# A nanobody against a Malaciobacter cofactor biosynthesis protein

Our target was a dinitrogenase iron-molybdenum cofactor biosynthesis protein from Malaciobacter, or possibly one domain of it: MKIVFTAINKSEDSLIDSRFGRASVLVVYDEDTKTKEFISNDESEGMSQGAGLQTAQKVLKINPDMIIIANAIGYKTLDVIKQTDIKVYIGAIDMTIDEAYKAFKNNKLKLQN

Our starting binder was this nanobody: QVQLVESVGGLVQPGDSLRLSCAASGPRVRLLVMAWFRQVPGKEREFVSHIDDDGDAKYADSVEGRFTISRDSAKRTVYLQMNTLAPEDTAAYYCAAALTDDDDYSEPQAYDSWGQGTLVTVSS

Backbone model:
């Protein structure tokens, strides 16, 4: 299973970024290989408008099974994600990447879509 | 689950100033945008101003230069300083908060929580 997290930096112990569109880093976790890829999201982070749609396009190209985030995805961006099978789990507030993953495995997160 | 409570509005004269505040309570989720809207009976809810958690503020053309939005993140509170009030500013004023950073915050749909509203009347 392939999972995308939002993170505030490229550290393995990074906190989840509260922002989706302007999140600093996208983290791609492959459960089969147990590897993480950290992708900078600098161009979206600096946008005045459209950051959510641009970040969503990057996520669509990754084609994960799900996104795990702290806050919610906005209504315009959620409409785009709803056209796919990608699931959005929210509620990873004040969690590291590993804590958010464990929270998902323990059914502690809420499905947005 | 985030609850928003506006301060008491008031009845003022043209040219007066009034300051509104709105405090958030409830879950520790970050409020990425806070805003003020207003509504005259029989009309659509109108955007007034919003401010993000970096302090970047935007205003409707009708209030720019007269109104100032600010926020205190420690108190989870947003303020609206309304100067040079005119009769056309008479409305119910609503506080709003968004959990997202990727919407059009001049649109009511972008907001996850709303206050009950507070009446501001500017007499003629």
């Amino acid at each position: 299973m392939k999972i995308v997290f939002t993170a505030i930096n490229k550290s393995e112990d990074s906190l989840i970024d509260s922002r989706f569109g302007r999140a600093s880093v996208l983290v791609v976790y492959d459960e089969d290989t147990k590897t993480k890829e950290f992708i900078s999201n600098d161009e979206s982070e600096g946008m005045s408008q459209g950051a959510g749609l641009q970040t969503a396009q990057k996520v669509l190209k990754i084609n994960p099974d799900m996104i795990i985030i702290a806050n919610a995805i906005g209504y315009k961006t959620l409409d785009v994600i709803k056209q796919t099978d990608i699931k959005v789990y929210i509620g990873a507030i004040d969690m590291t990447i590993d804590e958010a993953y464990k929270a998902f495995k323990n059914n502690k997160l809420k499905l947005q879509n | 689950q985030v609850q928003l409570v506006e301060s008491v509005g008031g009845l003022v004269q043209p040219g007066d100033s009034l300051r509104l505040s709105c405090a958030a309570s409830g879950p520790r989720v970050r409020l990425l945008v806070m805003a003020w809207f207003r509504q005259v009976p029989g009309k659509e809810r109108e955007f007034v101003s919003h401010i993000d958690d970096d302090g970047d503020a935007k205003y409707a053309d009708s209030v720019e230069g007269r109104f100032t939005i600010s926020r205190d993140s420690a108190k989870r509170t947003v303020y609206l300083q309304m100067n040079t009030l005119a009769p056309e500013d008479t409305a119910a004023y609503y506080c709003a908060a968004a959990l997202t950073d990727d919407d059009d915050y001049s649109e009511p749909q972008a907001y996850d929580s709303w206050g009950q509203g507070t009446l501001v009347t500017v007499s003629s």

The site brought together the target's arginine-bearing loop at S18–R22, a small-residue stretch around G52, and a loop running from N71 into the helix at Y75. The nanobody reached it with CDR1 (V29, R30, L32) and CDR3 (L99–D103, Q109), numbered sequentially rather than by an antibody scheme.

Every structure here, and every gain or loss, was computed rather than measured. We compared each variant with the parent, the best design up to that point.

## 1. T100→H

With T100→H installed, the nanobody was predicted to be a far inferior binder. In the parent, this CDR3 threonine rested against target A72 and G74. The variant could not be placed reliably, perhaps because a histidine ring was too bulky so near the target's backbone.

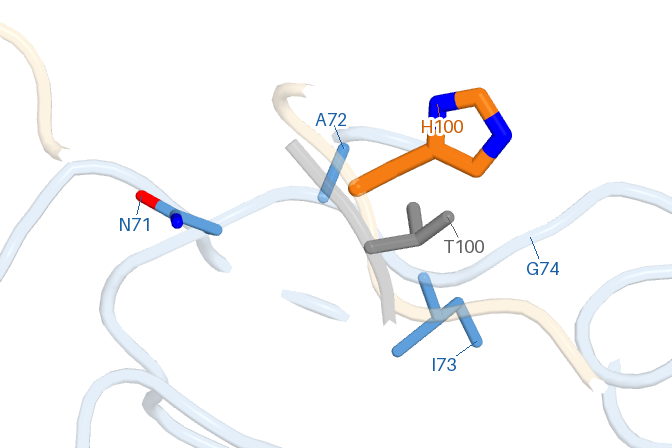
T100→H beside target N71–G74, with the old side chain gray, the new one orange and target residues blue. In every panel, a dashed line is a polar contact in that particular model; the text follows the consensus of the predictions, so the two can differ.

## 2. L32→Y and D103→V

When L32→Y and D103→V were made, predicted binding was much worse. The leucine had touched target S18 and R19, while the aspartate lay along target G74 and Y75, hydrogen-bonding to the Y75 backbone. Valine's side chain cannot make that bond, but without a dependable pose we could not blame either change.

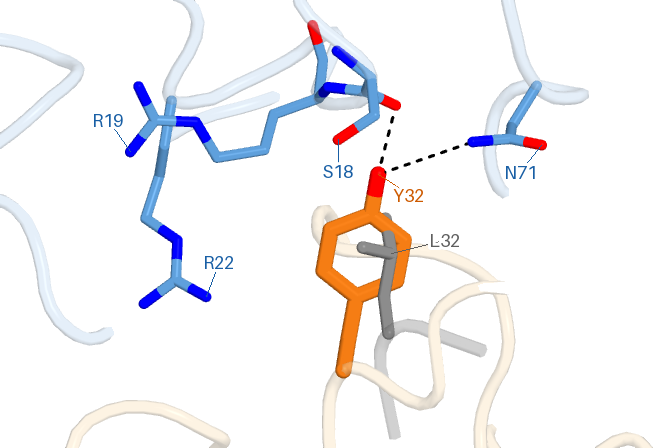
L32→Y with target S18, R19, R22 and N71.

## 3. L32→F and D103→G

Introducing L32→F and D103→G sharply decreased predicted affinity. Phenylalanine put a ring where leucine had met target S18 and R19, and glycine removed the carboxylate beside target Y75 and probably loosened CDR3. The complex was again too uncertain to read.

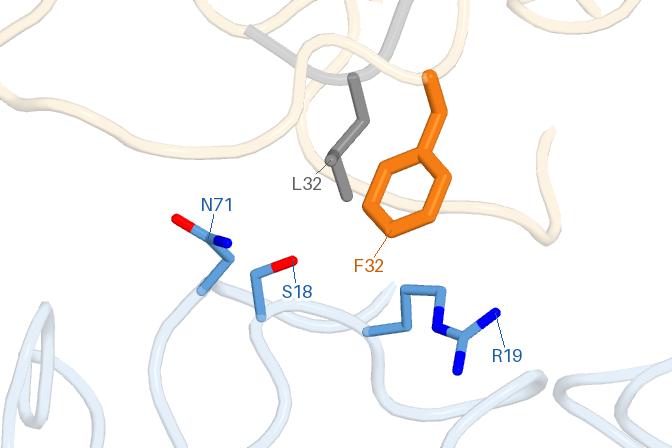
L32→F with target S18, R19 and N71.

## 4. D101→N and D104→Y

Given D101→N and D104→Y, the model expected greatly diminished binding, and it found no trustworthy arrangement. Binder D101 had formed a salt bridge with target R22 and hydrogen bonds to the G21–R22 backbone, whereas binder D104 only grazed target K76. Neutralizing D101 was the likelier cause, though untested alone.

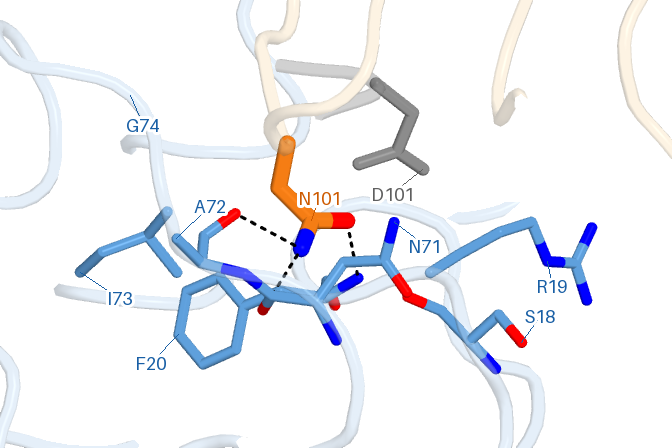
D101→N with target S18–F20 and N71–G74.

## 5. L99→F and D103→Y

Next came L99→F with D103→Y: predicted binding deteriorated badly versus the parent. Binder L99 had used its backbone to bond to target N71, and D103 had capped the start of the target's Y75 helix. Two new rings might have crowded this close approach, but no reliable pose emerged to show it.

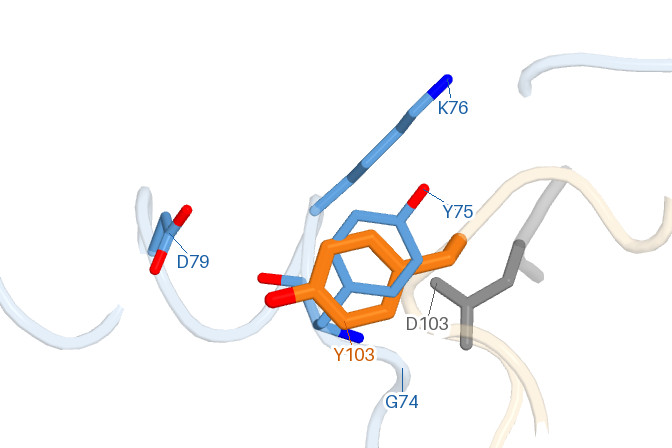
D103→Y, laid onto the parent's pose, with target G74, Y75, K76 and D79.

## 6. D101→E and D104→Q

Following D101→E and D104→Q, the target was predicted to be bound far worse than by the parent, in no well-defined orientation. Glutamate kept the charge facing target R22 but added a carbon. That hinted that reach mattered too, although losing the acid near target K76 could have contributed.

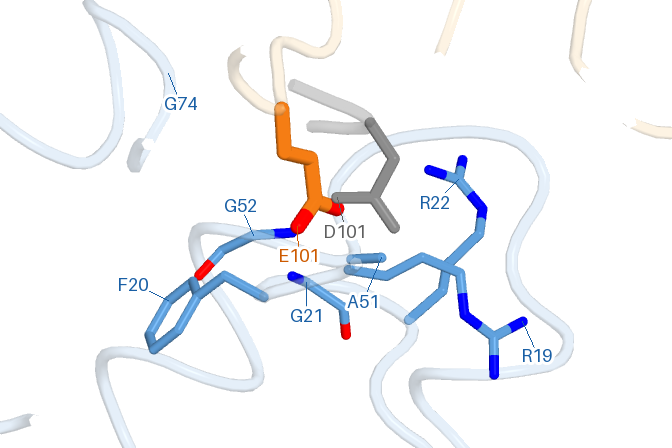
D101→E, laid onto the parent's pose, with target R19–R22, A51, G52 and G74.

## 7. T100→E and D103→G

With T100→E and D103→G installed, we had a much poorer predicted binder and no credible complex. A long, charged side chain replaced the threonine against target A72 and G74, and the carboxylate that bonded to the target's Y75 backbone was gone. Either might have sufficed.

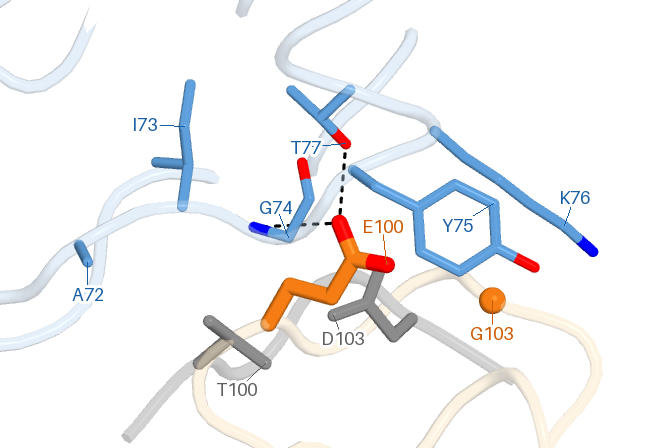
T100→E and D103→G with target A72–T77.

## 8. L32→K and D104→F

Once L32→K and D104→F were made, modelled binding was far worse. Lysine brought a positive charge where leucine had touched target R19, and phenylalanine removed a negative one near target K76. Both looked electrostatically unhelpful, but the placement was too doubtful to confirm that.

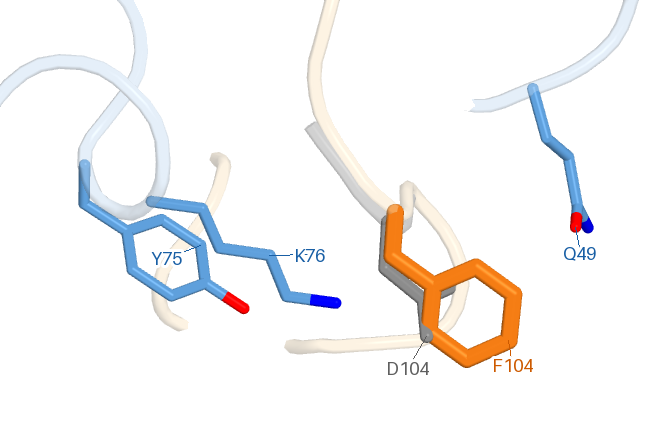
D104→F, laid onto the parent's pose, with target Q49, Y75 and K76.

## 9. D103→E and D104→E

Introducing D103→E and D104→E greatly reduced predicted affinity and left the binding mode unresolved. Both charges survived, so geometry was the natural suspect. A longer side chain at binder position 103 may have overshot the target's Y75 backbone.

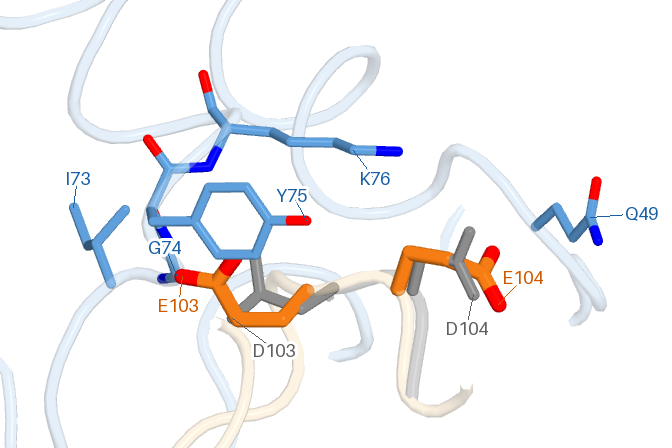
D103→E and D104→E, laid onto the parent's pose, with target Q49 and I73–K76.

## 10. T100→D and D102→Y

Given T100→D and D102→Y, expected binding fell steeply, again without a convincing pose. Binder D102 had sat against target G52, hydrogen-bonding to T77 and the G74 backbone. Tyrosine may not have fitted there, and the new charge beside target A72 was a second possible cost.

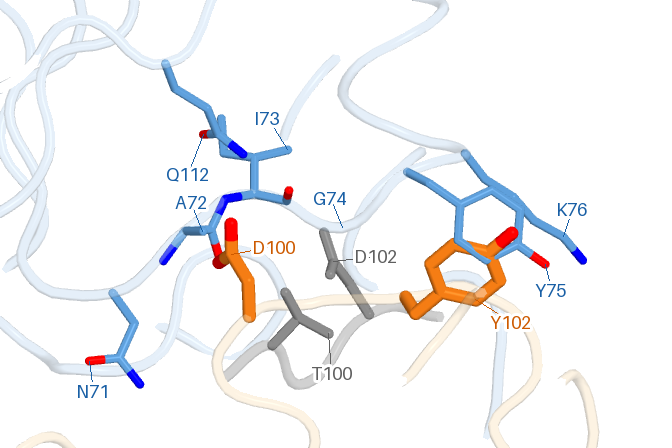
T100→D and D102→Y, laid onto the parent's pose, with target N71–K76 and Q112.

## 11. L32→F

Then L32→F alone: predicted binding improved over the parent. The ring kept leucine's contacts with target S18 and R19 and also reached N71, apparently filling the space between two target loops. Binder R30 gained a hydrogen bond to target S18. Binder D102 gained a salt bridge to target R22 and traded its bond to the G74 backbone for one to A51.

This became the parent. It also pointed to D103→G as the liability in variant 3.

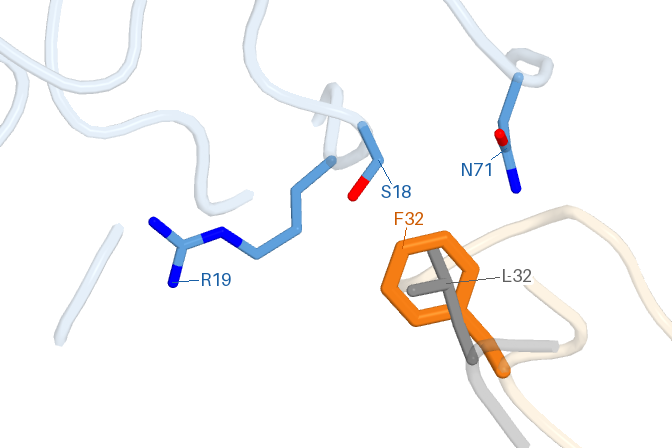
L32→F with target S18, R19 and N71.

## 12. V29→Y and Q109→R

Following V29→Y and Q109→R, the target was predicted to be bound better than by the parent. In CDR1, valine had touched only target I93, while the broader tyrosine also covered N71 and G91. In CDR3, arginine kept glutamine's contact with target Y75 and added a salt bridge to D79. Binder L99 also gained a main-chain hydrogen bond with target A72. We could not divide the credit, and both changes were carried forward.

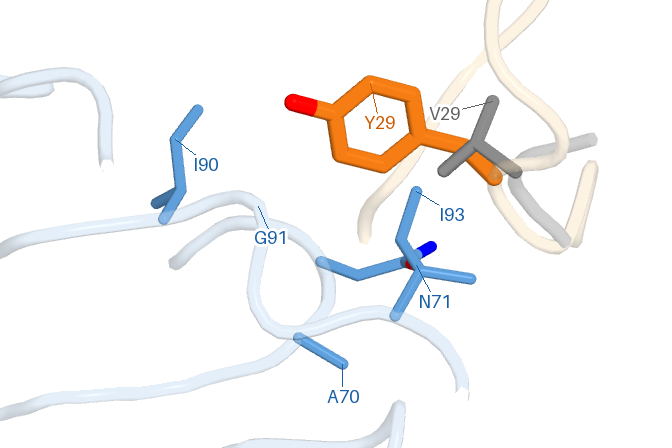
V29→Y with target A70, N71, I90, G91 and I93.

## 13. T100→S and D112→N

With T100→S and D112→N installed, the nanobody was a superior binder in the prediction. Serine only brushed target A72–G74, where threonine had pressed against it. Binder N112 lightly touched target A72, whereas the aspartate had made no lasting contact.

The new contacts lay mostly elsewhere: binder Y29 reached target A70, and binder D101 and D102 bonded to the backbone of target F20 and G50, respectively. Losing a methyl group or a charge may have let CDR3 settle more closely. Both changes stayed.

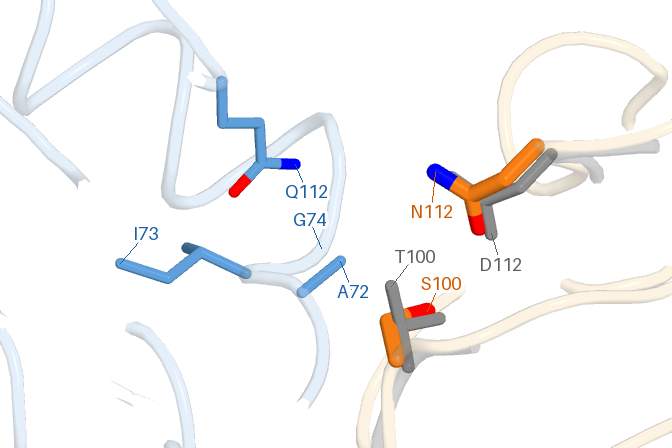
T100→S and D112→N with target A72, I73, G74 and Q112.

## 14. F32→L and S100→D

When F32→L and S100→D were made, predicted binding was worse. Leucine only skimmed target R19 and N71, and the hydrogen bonds from binder R30 to target S18 and from binder D101 to target F20 disappeared. The new aspartate leaned on target G74, and binder L99 on A72, apparently without compensating. We kept the parent.

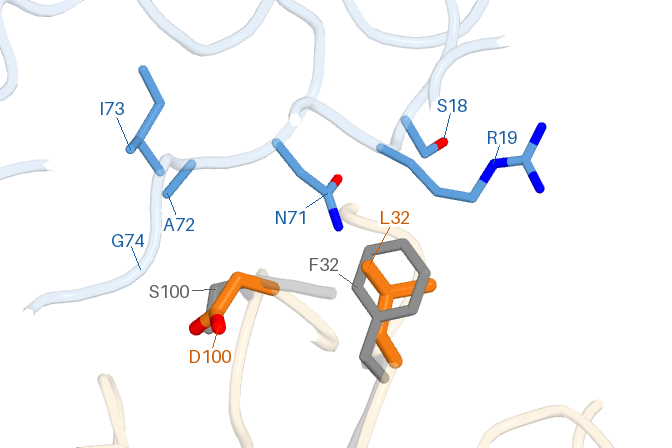
F32→L and S100→D with target S18, R19 and N71–G74.

## 15. R30→S

Introducing R30→S strongly decreased predicted affinity. The arginine had lain against target S18 and hydrogen-bonded to it, despite sitting near the like-charged target R19. Serine kept the backbone bond to target N71 and added another, but lost S18, while binder L99 lost its own bond to N71. This single change suggested that arginine's reach was worth more than any repulsion cost.

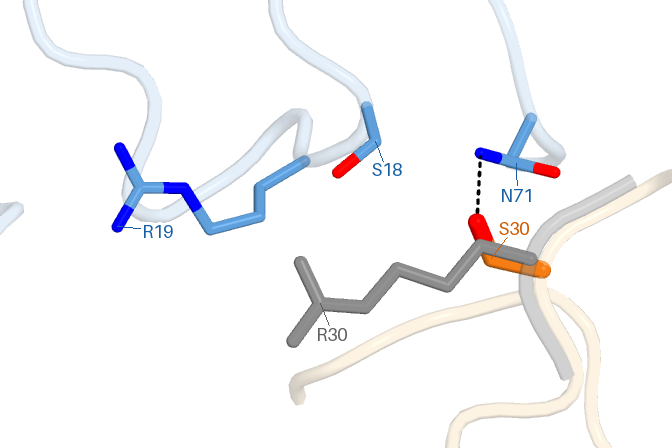
R30→S with target S18, R19 and N71.

## 16. Y29→V and F32→L

Given Y29→V and F32→L, the model expected much weaker binding. Valine gave up target A70 and G91, and leucine made only glancing contact with S18, R19 and N71. The binder's hydrogen bonds to target S18, F20 and A72 went too. The two rings seemed to help seat both binder loops.

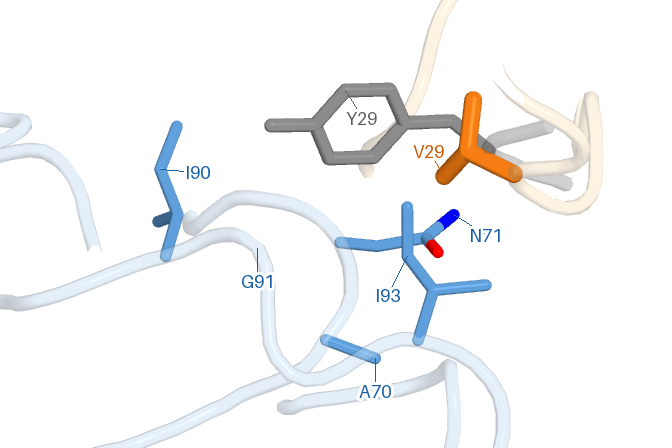
Y29→V with target A70, N71, I90, G91 and I93.

## 17. F32→L and R109→E

Now F32→L with R109→E: predicted binding deteriorated versus the parent. Glutamate still touched target Y75 but could not pair with the acidic D79, and binder D102 lost its salt bridge to target R22. As in variants 14 and 16, leucine made only light contact and the bonds to target S18 and F20 vanished, suggesting that phenylalanine had supported them.

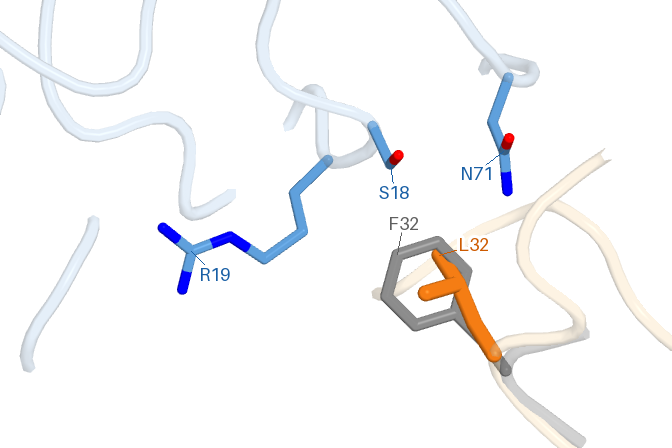
F32→L with target S18, R19 and N71.

## 18. Y29→R and S100→H

Following Y29→R and S100→H, the target was predicted to be bound far worse than by the parent. Arginine kept target N71 and I93 and bonded to the N71 backbone, but lost A70 and G91. Histidine made fuller contact with target A72–G74 than serine had. The contacts alone did not explain so large a drop, although histidine had also fared badly in variant 1.

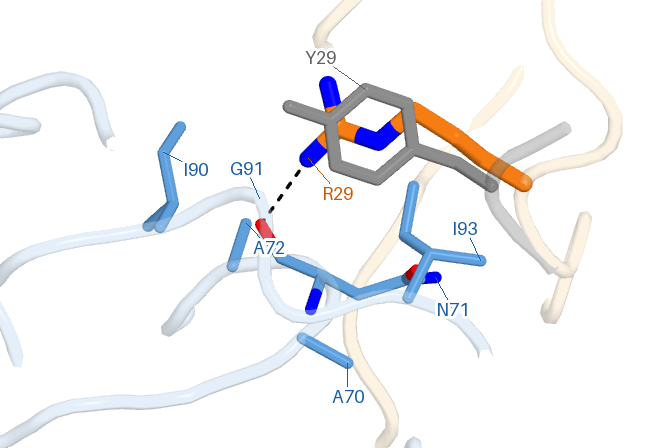
Y29→R with target A70–A72, I90, G91 and I93.

## What this target wanted

The best design was variant 13, which carried V29→Y, L32→F, T100→S, Q109→R and D112→N. It had a confidently modelled interface and was predicted to bind far better than the start.

Its sequence was: QVQLVESVGGLVQPGDSLRLSCAASGPRYRLFVMAWFRQVPGKEREFVSHIDDDGDAKYADSVEGRFTISRDSAKRTVYLQMNTLAPEDTAAYYCAAALSDDDDYSEPRAYNSWGQGTLVTVSS

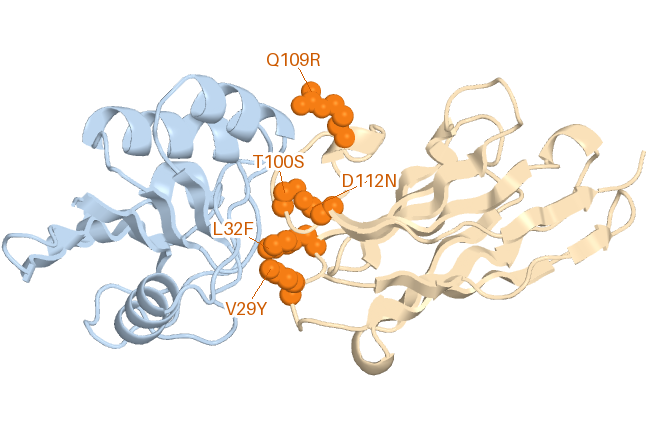
The final complex, with the target pale blue, the binder pale orange and side chains that differ from the start as orange spheres.

In CDR1, the predictions favored phenylalanine at 32, spanning target S18, R19 and N71, and arginine at 30, reaching target S18. Single changes supported both. Tyrosine at 29, spread over target A70, N71, G91 and I93, was favored too, but was tested only in pairs.

In CDR3, the predictions favored keeping the short acids. Binder D101 and D102 paired with target R22 and bonded to the backbone of F20–R22 and G50–G52, respectively, while D103 capped the target's Y75 helix. Binder L99 held target N71 and A72 through its backbone, and a small, neutral residue seemed to suit position 100. Binder E107, R109 and A110 gathered around target Y75, with the arginine also reaching D79.

The predictions argued against bulk or negative charge at binder position 100, and against shrinking 29, 30 or 32. Every variant that replaced an aspartate at 101–104 also fared far worse, even with glutamate, although each of those carried two changes.